# Nanobody substitutions against an oyster death domain-containing protein

Target, a death domain-containing protein from Ostreidae: MAGVQTTERPPTDKELLLVSKHIGADFQLLGVGLGLTNAQIEQIRMNHSFSVQTQIFQMLIAWRNKEGRQATVKKFLEAVNDSSIDVDGEELERIFQL

Starting nanobody, numbered sequentially along its chain: QVQLQESGGGLVQAGGSLRLSCAGSGRTDLIKSMAWFRQAPGKEREFVSSIRSSGGSTVYRDSVKGRFTIARDNAANAVYLQMNSLKPEDTAVYYCAAIGLVTGKKYWGQGTQVTVSS

Co-folded model of the target and the binder:
């Protein structure tokens, strides 16, 4: 299956960047679902106040750094599903090569 | 992307038991939950029970609570339905379903017949 990738790996920087373009202003729900505190998310908002995409990207980087090897694509997708944020599942499939 | 194969159906007398199995293959890492549905002759397909891949949370239709138990073997990507105290009204084709993690698409098995005689 050429091009098909496992979900049992951490997402790459590029994958997180691409994903950040497809998540909207409701990203705080995802951040909490990933195990970040509201205080952590608000610090990211304040640090990057002029760019929601940058806020989302930095939030995802913070999650991956916090969880290390446990920050897998599968856990990310589970958090997206559980948080019910508005995101295009076909784009997530394309980005992660599913 | 996901293929499902049910087994374990058959003919049983009222009060008896059956254990259904559903084996999944393909991209089973993309499945958020697995479920059993059933369809009796002349009726619409109805939900029976489900189990999430993460955490193992279960749901049952009220009419089967206490009689049916769903269980999942995550390593085998399989789900089982233990059906006890069977009644004639449980007679149906039982379908396994898998619900996709990313898009919510449902994948269906071919079904297995359960017939409960009095």
């Amino acid at each position: 299956m050429a091009g098909v990738q496992t979900t049992e790996r951490p997402p790459t920087d590029k994958e997180l960047l691409l994903v950040s373009k497809h998540i909207g202003a409701d990203f705080q729900l995802l951040g909490v679902g990933l195990g970040l505190t509201n205080a952590q998310i608000e610090q990211i908002r304040m640090n990057h106040s002029f760019s929601v995409q940058t806020q989302i990207f930095q939030m995802l980087i913070a999650w991956r750094n916090k969880e290390g090897r446990q920050a897998t694509v599968k856990k990310f997708l589970e958090a997206v599903n559980d948080s019910s944020i508005d995101v295009d599942g076909e784009e997530l499939e394309r980005i992660f090569q599913l | 992307q996901v293929q499902l194969q049910e087994s374990g159906g058959g003919l049983v007398q009222a009060g008896g038991s059956l254990r259904l199995s559903c084996a999944g293959s393909g991209r089973t890492d993309l499945i958020k939950s697995m479920a059993w549905f059933r369809q009796a002759p002349g009726k619409e397909r109805e939900f029976v029970s489900s189990i999430r891949s993460s955490g193992g949370s279960t749901v049952y239709r009220d009419s089967v609570k206490g009689r049916f138990t769903i269980a999942r073997d995550n390593a085998a990507n399989a789900v089982y339905l233990q059906m006890n105290s069977l009644k004639p009204e449980d007679t149906a084709v039982y379908y396994c379903a898998a619900i996709g993690l990313v898009t919510g698409k449902k994948y269906w098995g071919q079904g297995t017949q359960v017939t409960v005689s009095s």

All structures and binding changes here come from a prediction model and its scoring of the interface, not from experiment.

## Trial 1: K32L

K32L raises computed binding over the starting design and becomes the running best. In the binder's CDR1, Lys32 makes a hydrogen bond to target Asn81, whereas Leu32 rests against that residue. Binder Asp29 gains hydrogen bonds to target Thr6 and Thr7, and binder Leu101 reaches target Lys74, although binder Arg27 loses contact with target Val4. A compact nonpolar side chain may suit this helix surface better than a flexible, charged one.

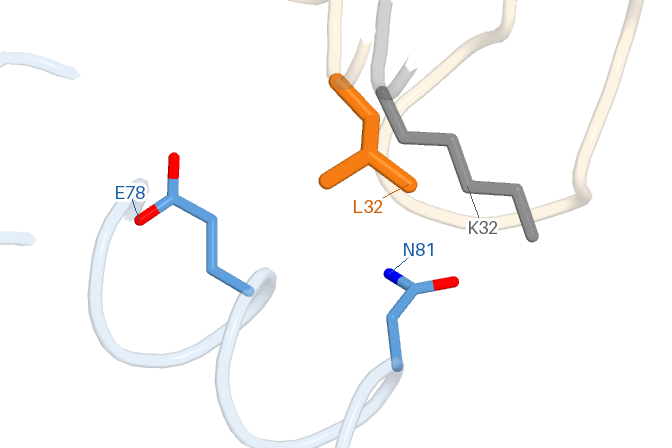
K32L beside target Glu78 and Asn81, with the old side chain in gray, the new one in orange and target residues in blue. Here and below, any dashes link polar atoms that lie close in one sampled model; the text follows the consensus of the predictions, so the two can differ.

## Trial 2: L101V

L101V is superior by the score and is carried forward. Leu101, in CDR3, lies against target Lys74, Leu77 and Glu78. The shorter valine keeps the latter two contacts and the backbone hydrogen bond to target Asn81. Target Lys74 now bonds to the backbone of binder Ile31, while binder Val102 loses contact with target Leu77. One reading is that the smaller side chain leaves the lysine room to reach CDR1.

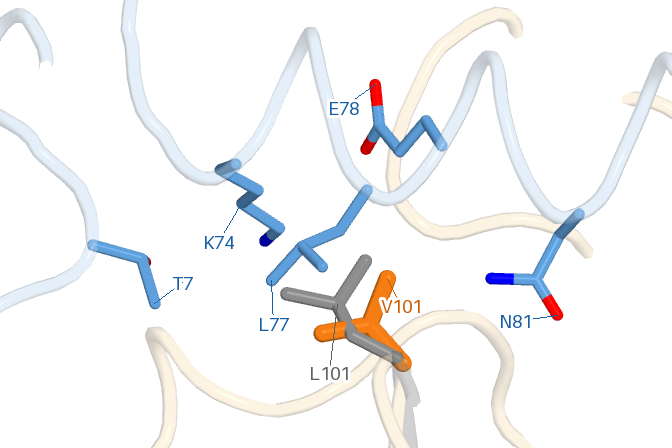
L101V among target Thr7, Lys74, Leu77, Glu78 and Asn81.

## Trial 3: R52K

With R52K, computed binding goes down sharply, so Arg52 stays. Both side chains form a salt bridge from CDR2 to target Asp82. With lysine, however, binder Asp29 loses a hydrogen bond to target Thr7, and binder Val101 loses its contact with target Glu78 and its backbone bond to target Asn81. Positive charge alone appears insufficient. Arginine's longer reach and broad guanidinium group may hold the binder where those other contacts can form.

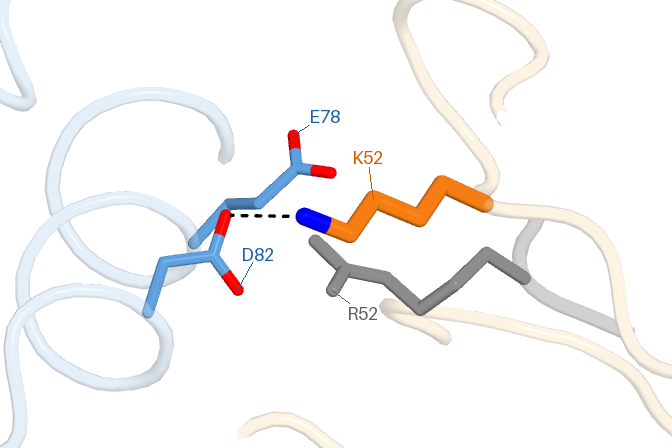
R52K near target Glu78 and Asp82.

## Trial 4: D29A

D29A gives a far poorer predicted binder and is dropped. Asp29, in CDR1, ties into the target's N-terminal loop, with hydrogen bonds to Thr6 and Thr7 that involve both side chains and backbone. Alanine has no side-chain group to accept such bonds. The variant cannot be placed reliably on the target, so its contacts are unknown, but the result suggests that this network anchors the complex.

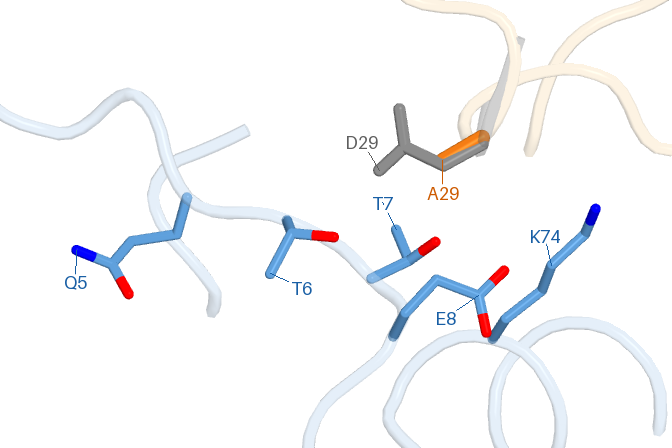
D29A laid onto the earlier design's pose, with target Gln5, Thr6, Thr7, Glu8 and Lys74.

## Trial 5: S53A

S53A leaves computed binding about level, and the running best keeps serine. Either residue at this CDR2 position only grazes target Lys74. The serine hydroxyl has no steady partner on the target, which probably explains why removing it matters so little.

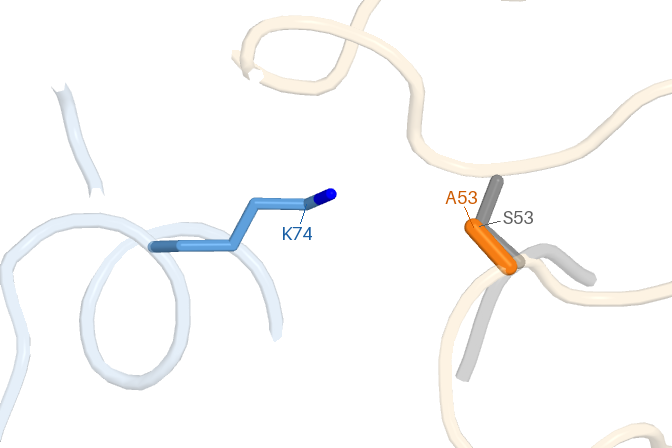
S53A next to target Lys74.

## Trial 6: D29S

D29S is far inferior by the score and is not kept. The Asp29 hydrogen bonds to target Thr6 and Thr7 give way to a complex too uncertain to interpret. Serine can form hydrogen bonds, but its short, neutral side chain apparently cannot stand in for a carboxylate with two accepting oxygens.

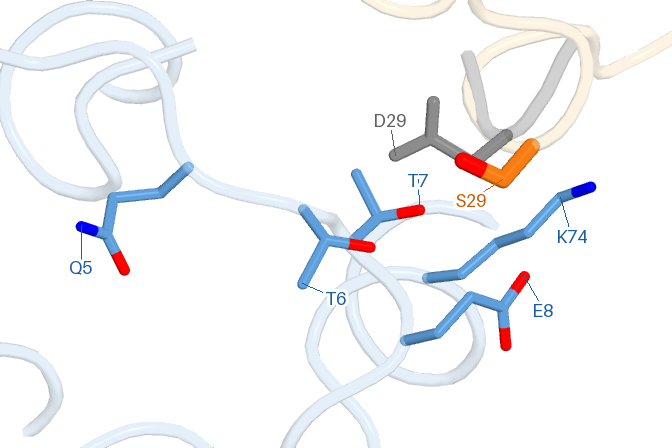
D29S superimposed on the earlier design's pose, near target Thr6, Thr7 and Lys74.

## Trial 7: D29I

Computed binding falls steeply with D29I, and Asp29 remains. Isoleucine puts a branched hydrocarbon where aspartate bonds to target Thr6 and Thr7, and no dependable binding arrangement emerges. Small, polar and bulky nonpolar replacements all fare badly, which points to a need for aspartate's particular shape and chemistry.

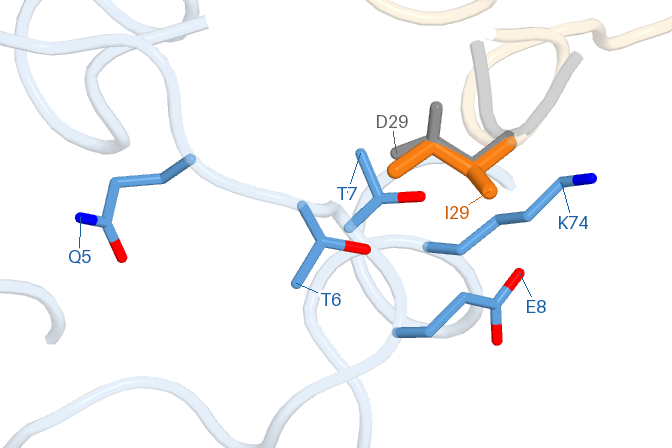
D29I overlaid on the earlier design's pose, alongside target Gln5 through Glu8 and Lys74.

## Trial 8: V102G

V102G makes a much poorer predicted binder and is set aside. Val102, in CDR3, sits against target Gly89 and Glu93, which glycine hardly reaches. The binder shifts: its Ile31 and Val101 lose their backbone bonds to target Lys74 and Asn81, respectively, and Val101 trades target Glu78 for Glu93.

Binder Lys105 gains a salt bridge to target Glu93, but binder Arg72 comes close to the similarly charged target Lys74. Removing the valine's bulk and loosening the loop plausibly unseats the wider interface.

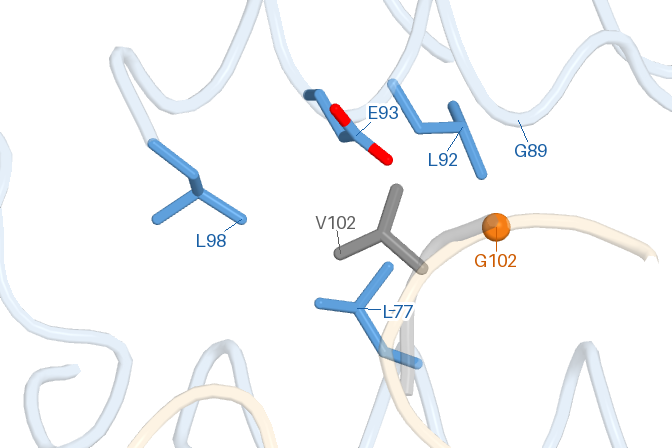
V102G with target Leu77, Gly89, Leu92, Glu93 and Leu98.

## Trial 9: S54D

S54D lowers computed binding, leaving the running best unchanged. Ser54, in CDR2, forms a hydrogen bond to target Glu78. Aspartate instead sets a negative charge beside that carboxylate, and binder Val101 also loses contact with it. Exchanging a hydrogen bond for repulsion is the likely cost.

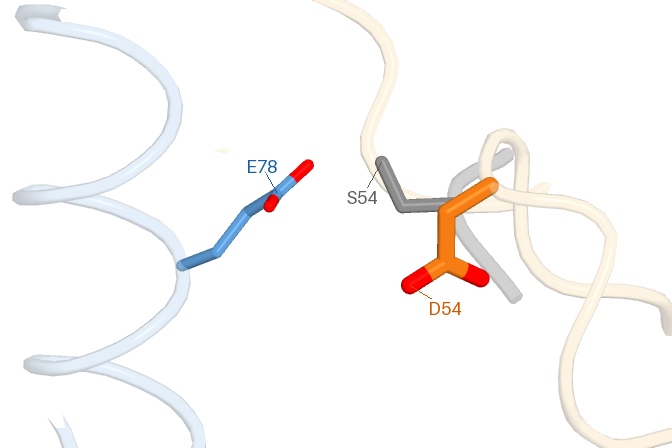
S54D facing target Glu78.

## Trial 10: S53W/G104R

S53W/G104R is superior by the score, and both substitutions enter the running best. In CDR2, Trp53 only brushes target Lys74, as serine does. In CDR3, Gly104 has no lasting target contact, whereas Arg104 lies along target Asn81 and hydrogen-bonds to it. Binder Val102 also picks up target Leu92. Arginine's length and hydrogen-bond donors suit an exposed amide, but the substitutions arrive together, so this trial cannot credit either one.

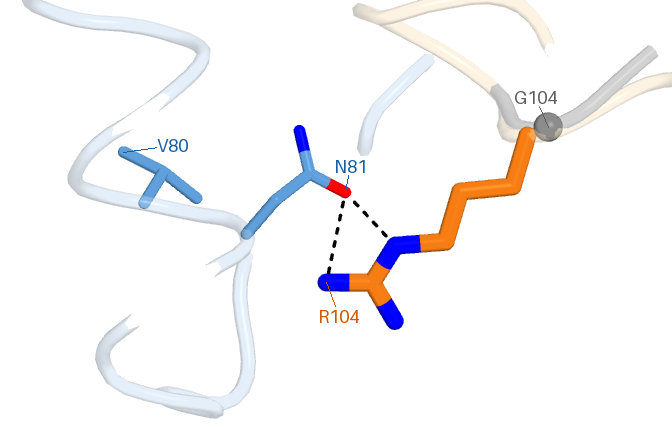
G104R beside target Val80 and Asn81.

## Trial 11: G100S

Computed binding goes up with G100S, which is carried forward. Neither glycine nor serine at this CDR3 position makes a steady target contact, and the only change elsewhere is that binder Thr103 eases away from target Gly89. The contacts do not explain the gain. Serine might restrict the loop's flexibility, but that is conjecture.

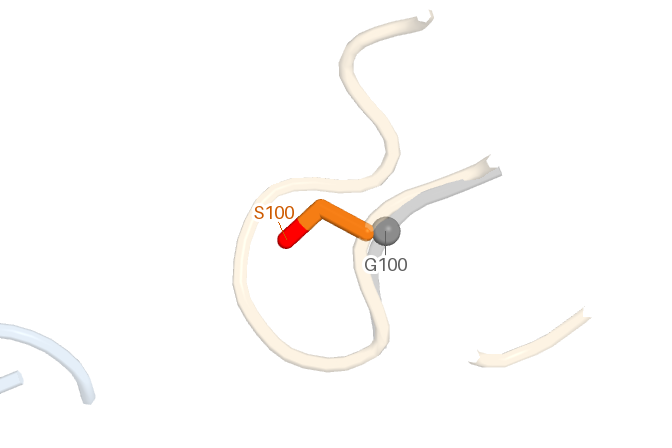
G100S, with no target residue near enough to be drawn.

## Trial 12: L30F/R52Y

L30F/R52Y is a far poorer predicted binder, and neither substitution is kept. In the running best, CDR1 Leu30 touches target Leu98 and CDR2 Arg52 pairs with target Asp82. The variant has no trustworthy placement from which to read new contacts. Tyrosine cannot supply the salt bridge, and phenylalanine may fit poorly in leucine's place, but their effects cannot be separated here.

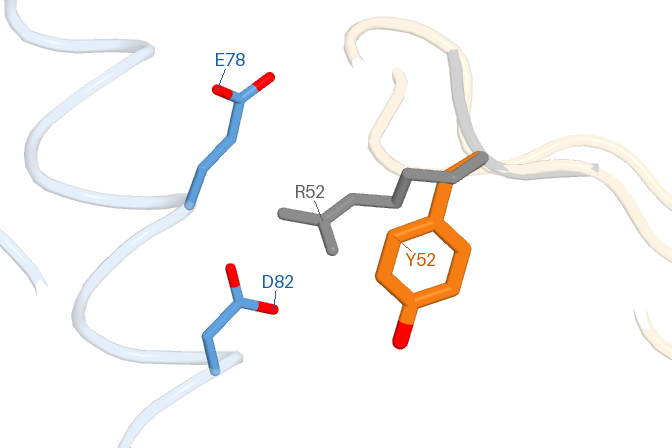
R52Y laid onto the earlier design's pose, near target Glu78 and Asp82.

## Trial 13: S54T

S54T is about equal by the score, so Ser54 stays. Threonine preserves the hydrogen bond from CDR2 to target Glu78, and its extra methyl group seems to be tolerated. Taken with S54D, this suggests that the position suits a neutral hydroxyl able to donate a hydrogen bond.

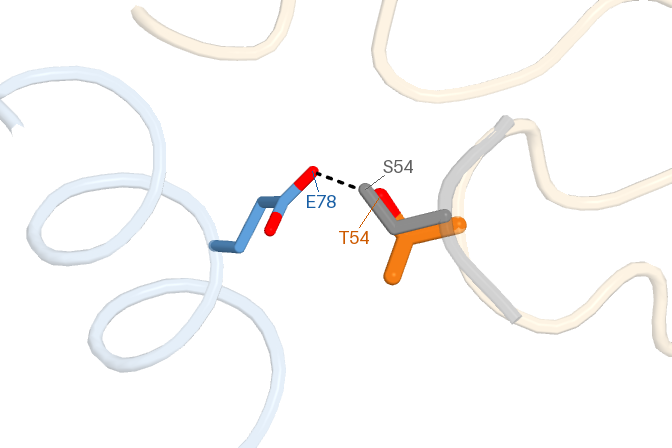
S54T alongside target Glu78.

## Trial 14: L32H

L32H sends computed binding far down and is discarded. Leu32 fits against target Asn81, while histidine scarcely meets it, and binder Ser54 loses its hydrogen bond to target Glu78. The flat, polar ring probably cannot reproduce leucine's fit. Leucine now outperforms both lysine and histidine, consistent with nonpolar packing counting for more here than the ability to form hydrogen bonds.

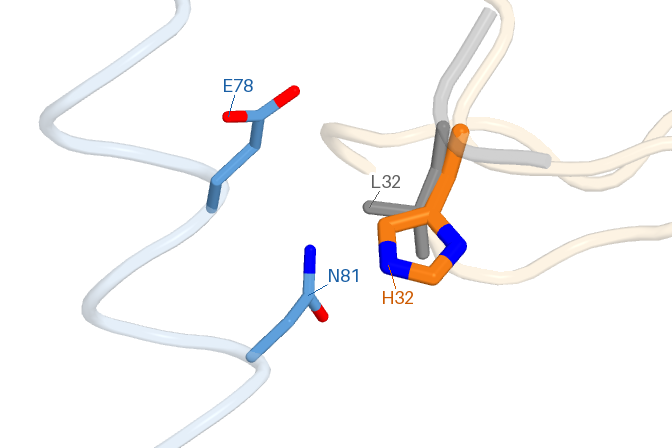
L32H near target Glu78 and Asn81.

## Trial 15: T103N

T103N is inferior by the score, and threonine is retained. Thr103, in CDR3, makes only glancing contact with target Gly89 and Glu93, and asparagine only with Glu93. So small a difference does not account for the result. Threonine's branched side chain may help shape the loop.

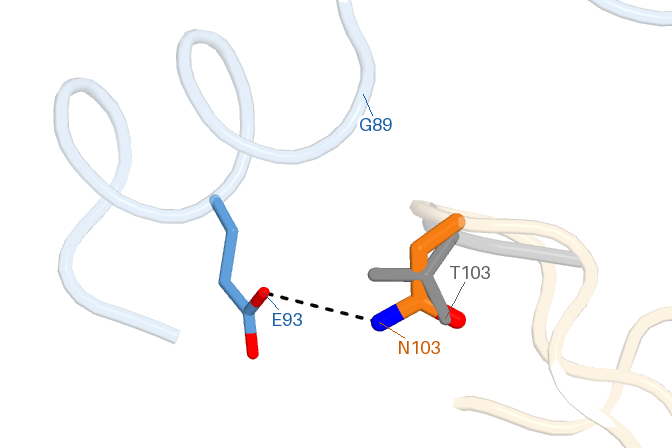
T103N with target Gly89 and Glu93.

## Trial 16: R104G

R104G leaves computed binding essentially unchanged, and the running best keeps Arg104. Returning to glycine removes this position's hydrogen bond and packing with target Asn81, so those contacts appear dispensable with binder Trp53 and Ser100 present. The gain in trial 10 may owe something to Trp53, or Ser100 may have made the arginine redundant. A convincing contact in a model need not contribute much to predicted binding.

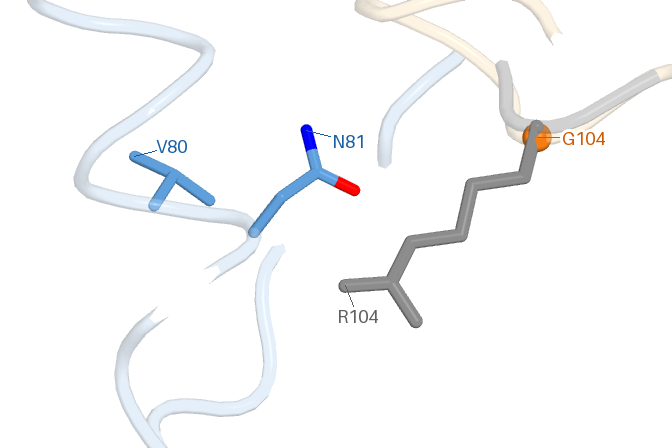
R104G next to target Val80 and Asn81.

## Trial 17: R52K/V101L

R52K/V101L yields a poorer predicted binder and is not adopted. Binder Lys52 keeps the salt bridge to target Asp82, and binder Leu101 adds target Lys74 to the contacts that valine makes. Binder Ile31 loses its backbone bond to that lysine, and binder Asp29 loses its bond to target Thr6. The direction agrees with trials 2 and 3, and leucine again seems to compete with CDR1 for target Lys74, though the loss cannot be apportioned between the two substitutions.

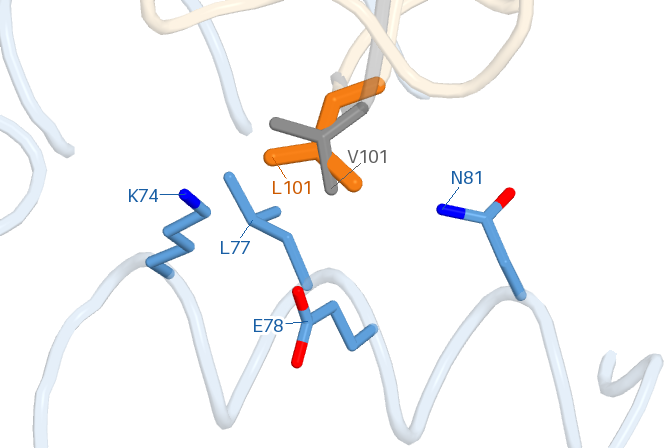
V101L among target Lys74, Leu77, Glu78 and Asn81.

## The overall best design

The best design carries K32L/S53W/G100S/L101V/G104R. It is a far better predicted binder than the starting nanobody, and its interface is modelled with confidence.

Final sequence: QVQLQESGGGLVQAGGSLRLSCAGSGRTDLILSMAWFRQAPGKEREFVSSIRWSGGSTVYRDSVKGRFTIARDNAANAVYLQMNSLKPEDTAVYYCAAISVVTRKKYWGQGTQVTVSS

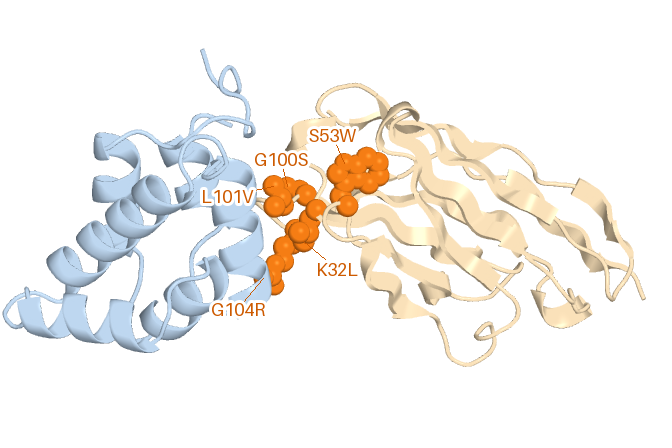
The whole final complex, with the target in pale blue, the binder in pale orange and side chains that differ from the start as orange spheres.

## What this target wants from a binder

The predictions favor two specific polar anchors. Binder Asp29 bonds to Thr6 and Thr7 in the target's N-terminal loop, and alanine, serine and isoleucine each cause a large drop in computed binding. Binder Arg52 pairs with target Asp82, where lysine falls well short despite keeping the salt bridge. Nearby, binder position 54 favors a serine or threonine hydroxyl for target Glu78.

Against the target's helices, the predictions favor aliphatic side chains of fitting size: Leu32 on target Asn81, valine over leucine at binder position 101 on target Leu77 and Glu78, and Val102 among target Leu77, Leu92, Glu93 and Leu98. Binder Arg27 bonds to the backbone of target Gly3 and Gln5, and binder Leu30 touches target Leu98, but neither is tested on its own.

Binder Ser100 and Thr103 are preferred to glycine and asparagine, respectively, despite little or no target contact, perhaps through the shape of CDR3. Binder Trp53 and Arg104 help as a pair, although the arginine can be removed from the final design with little predicted effect.

In the binder, the predictions argue against replacing either anchor, placing a negative charge at 54, using histidine or lysine at 32, or stripping the side chain from 102.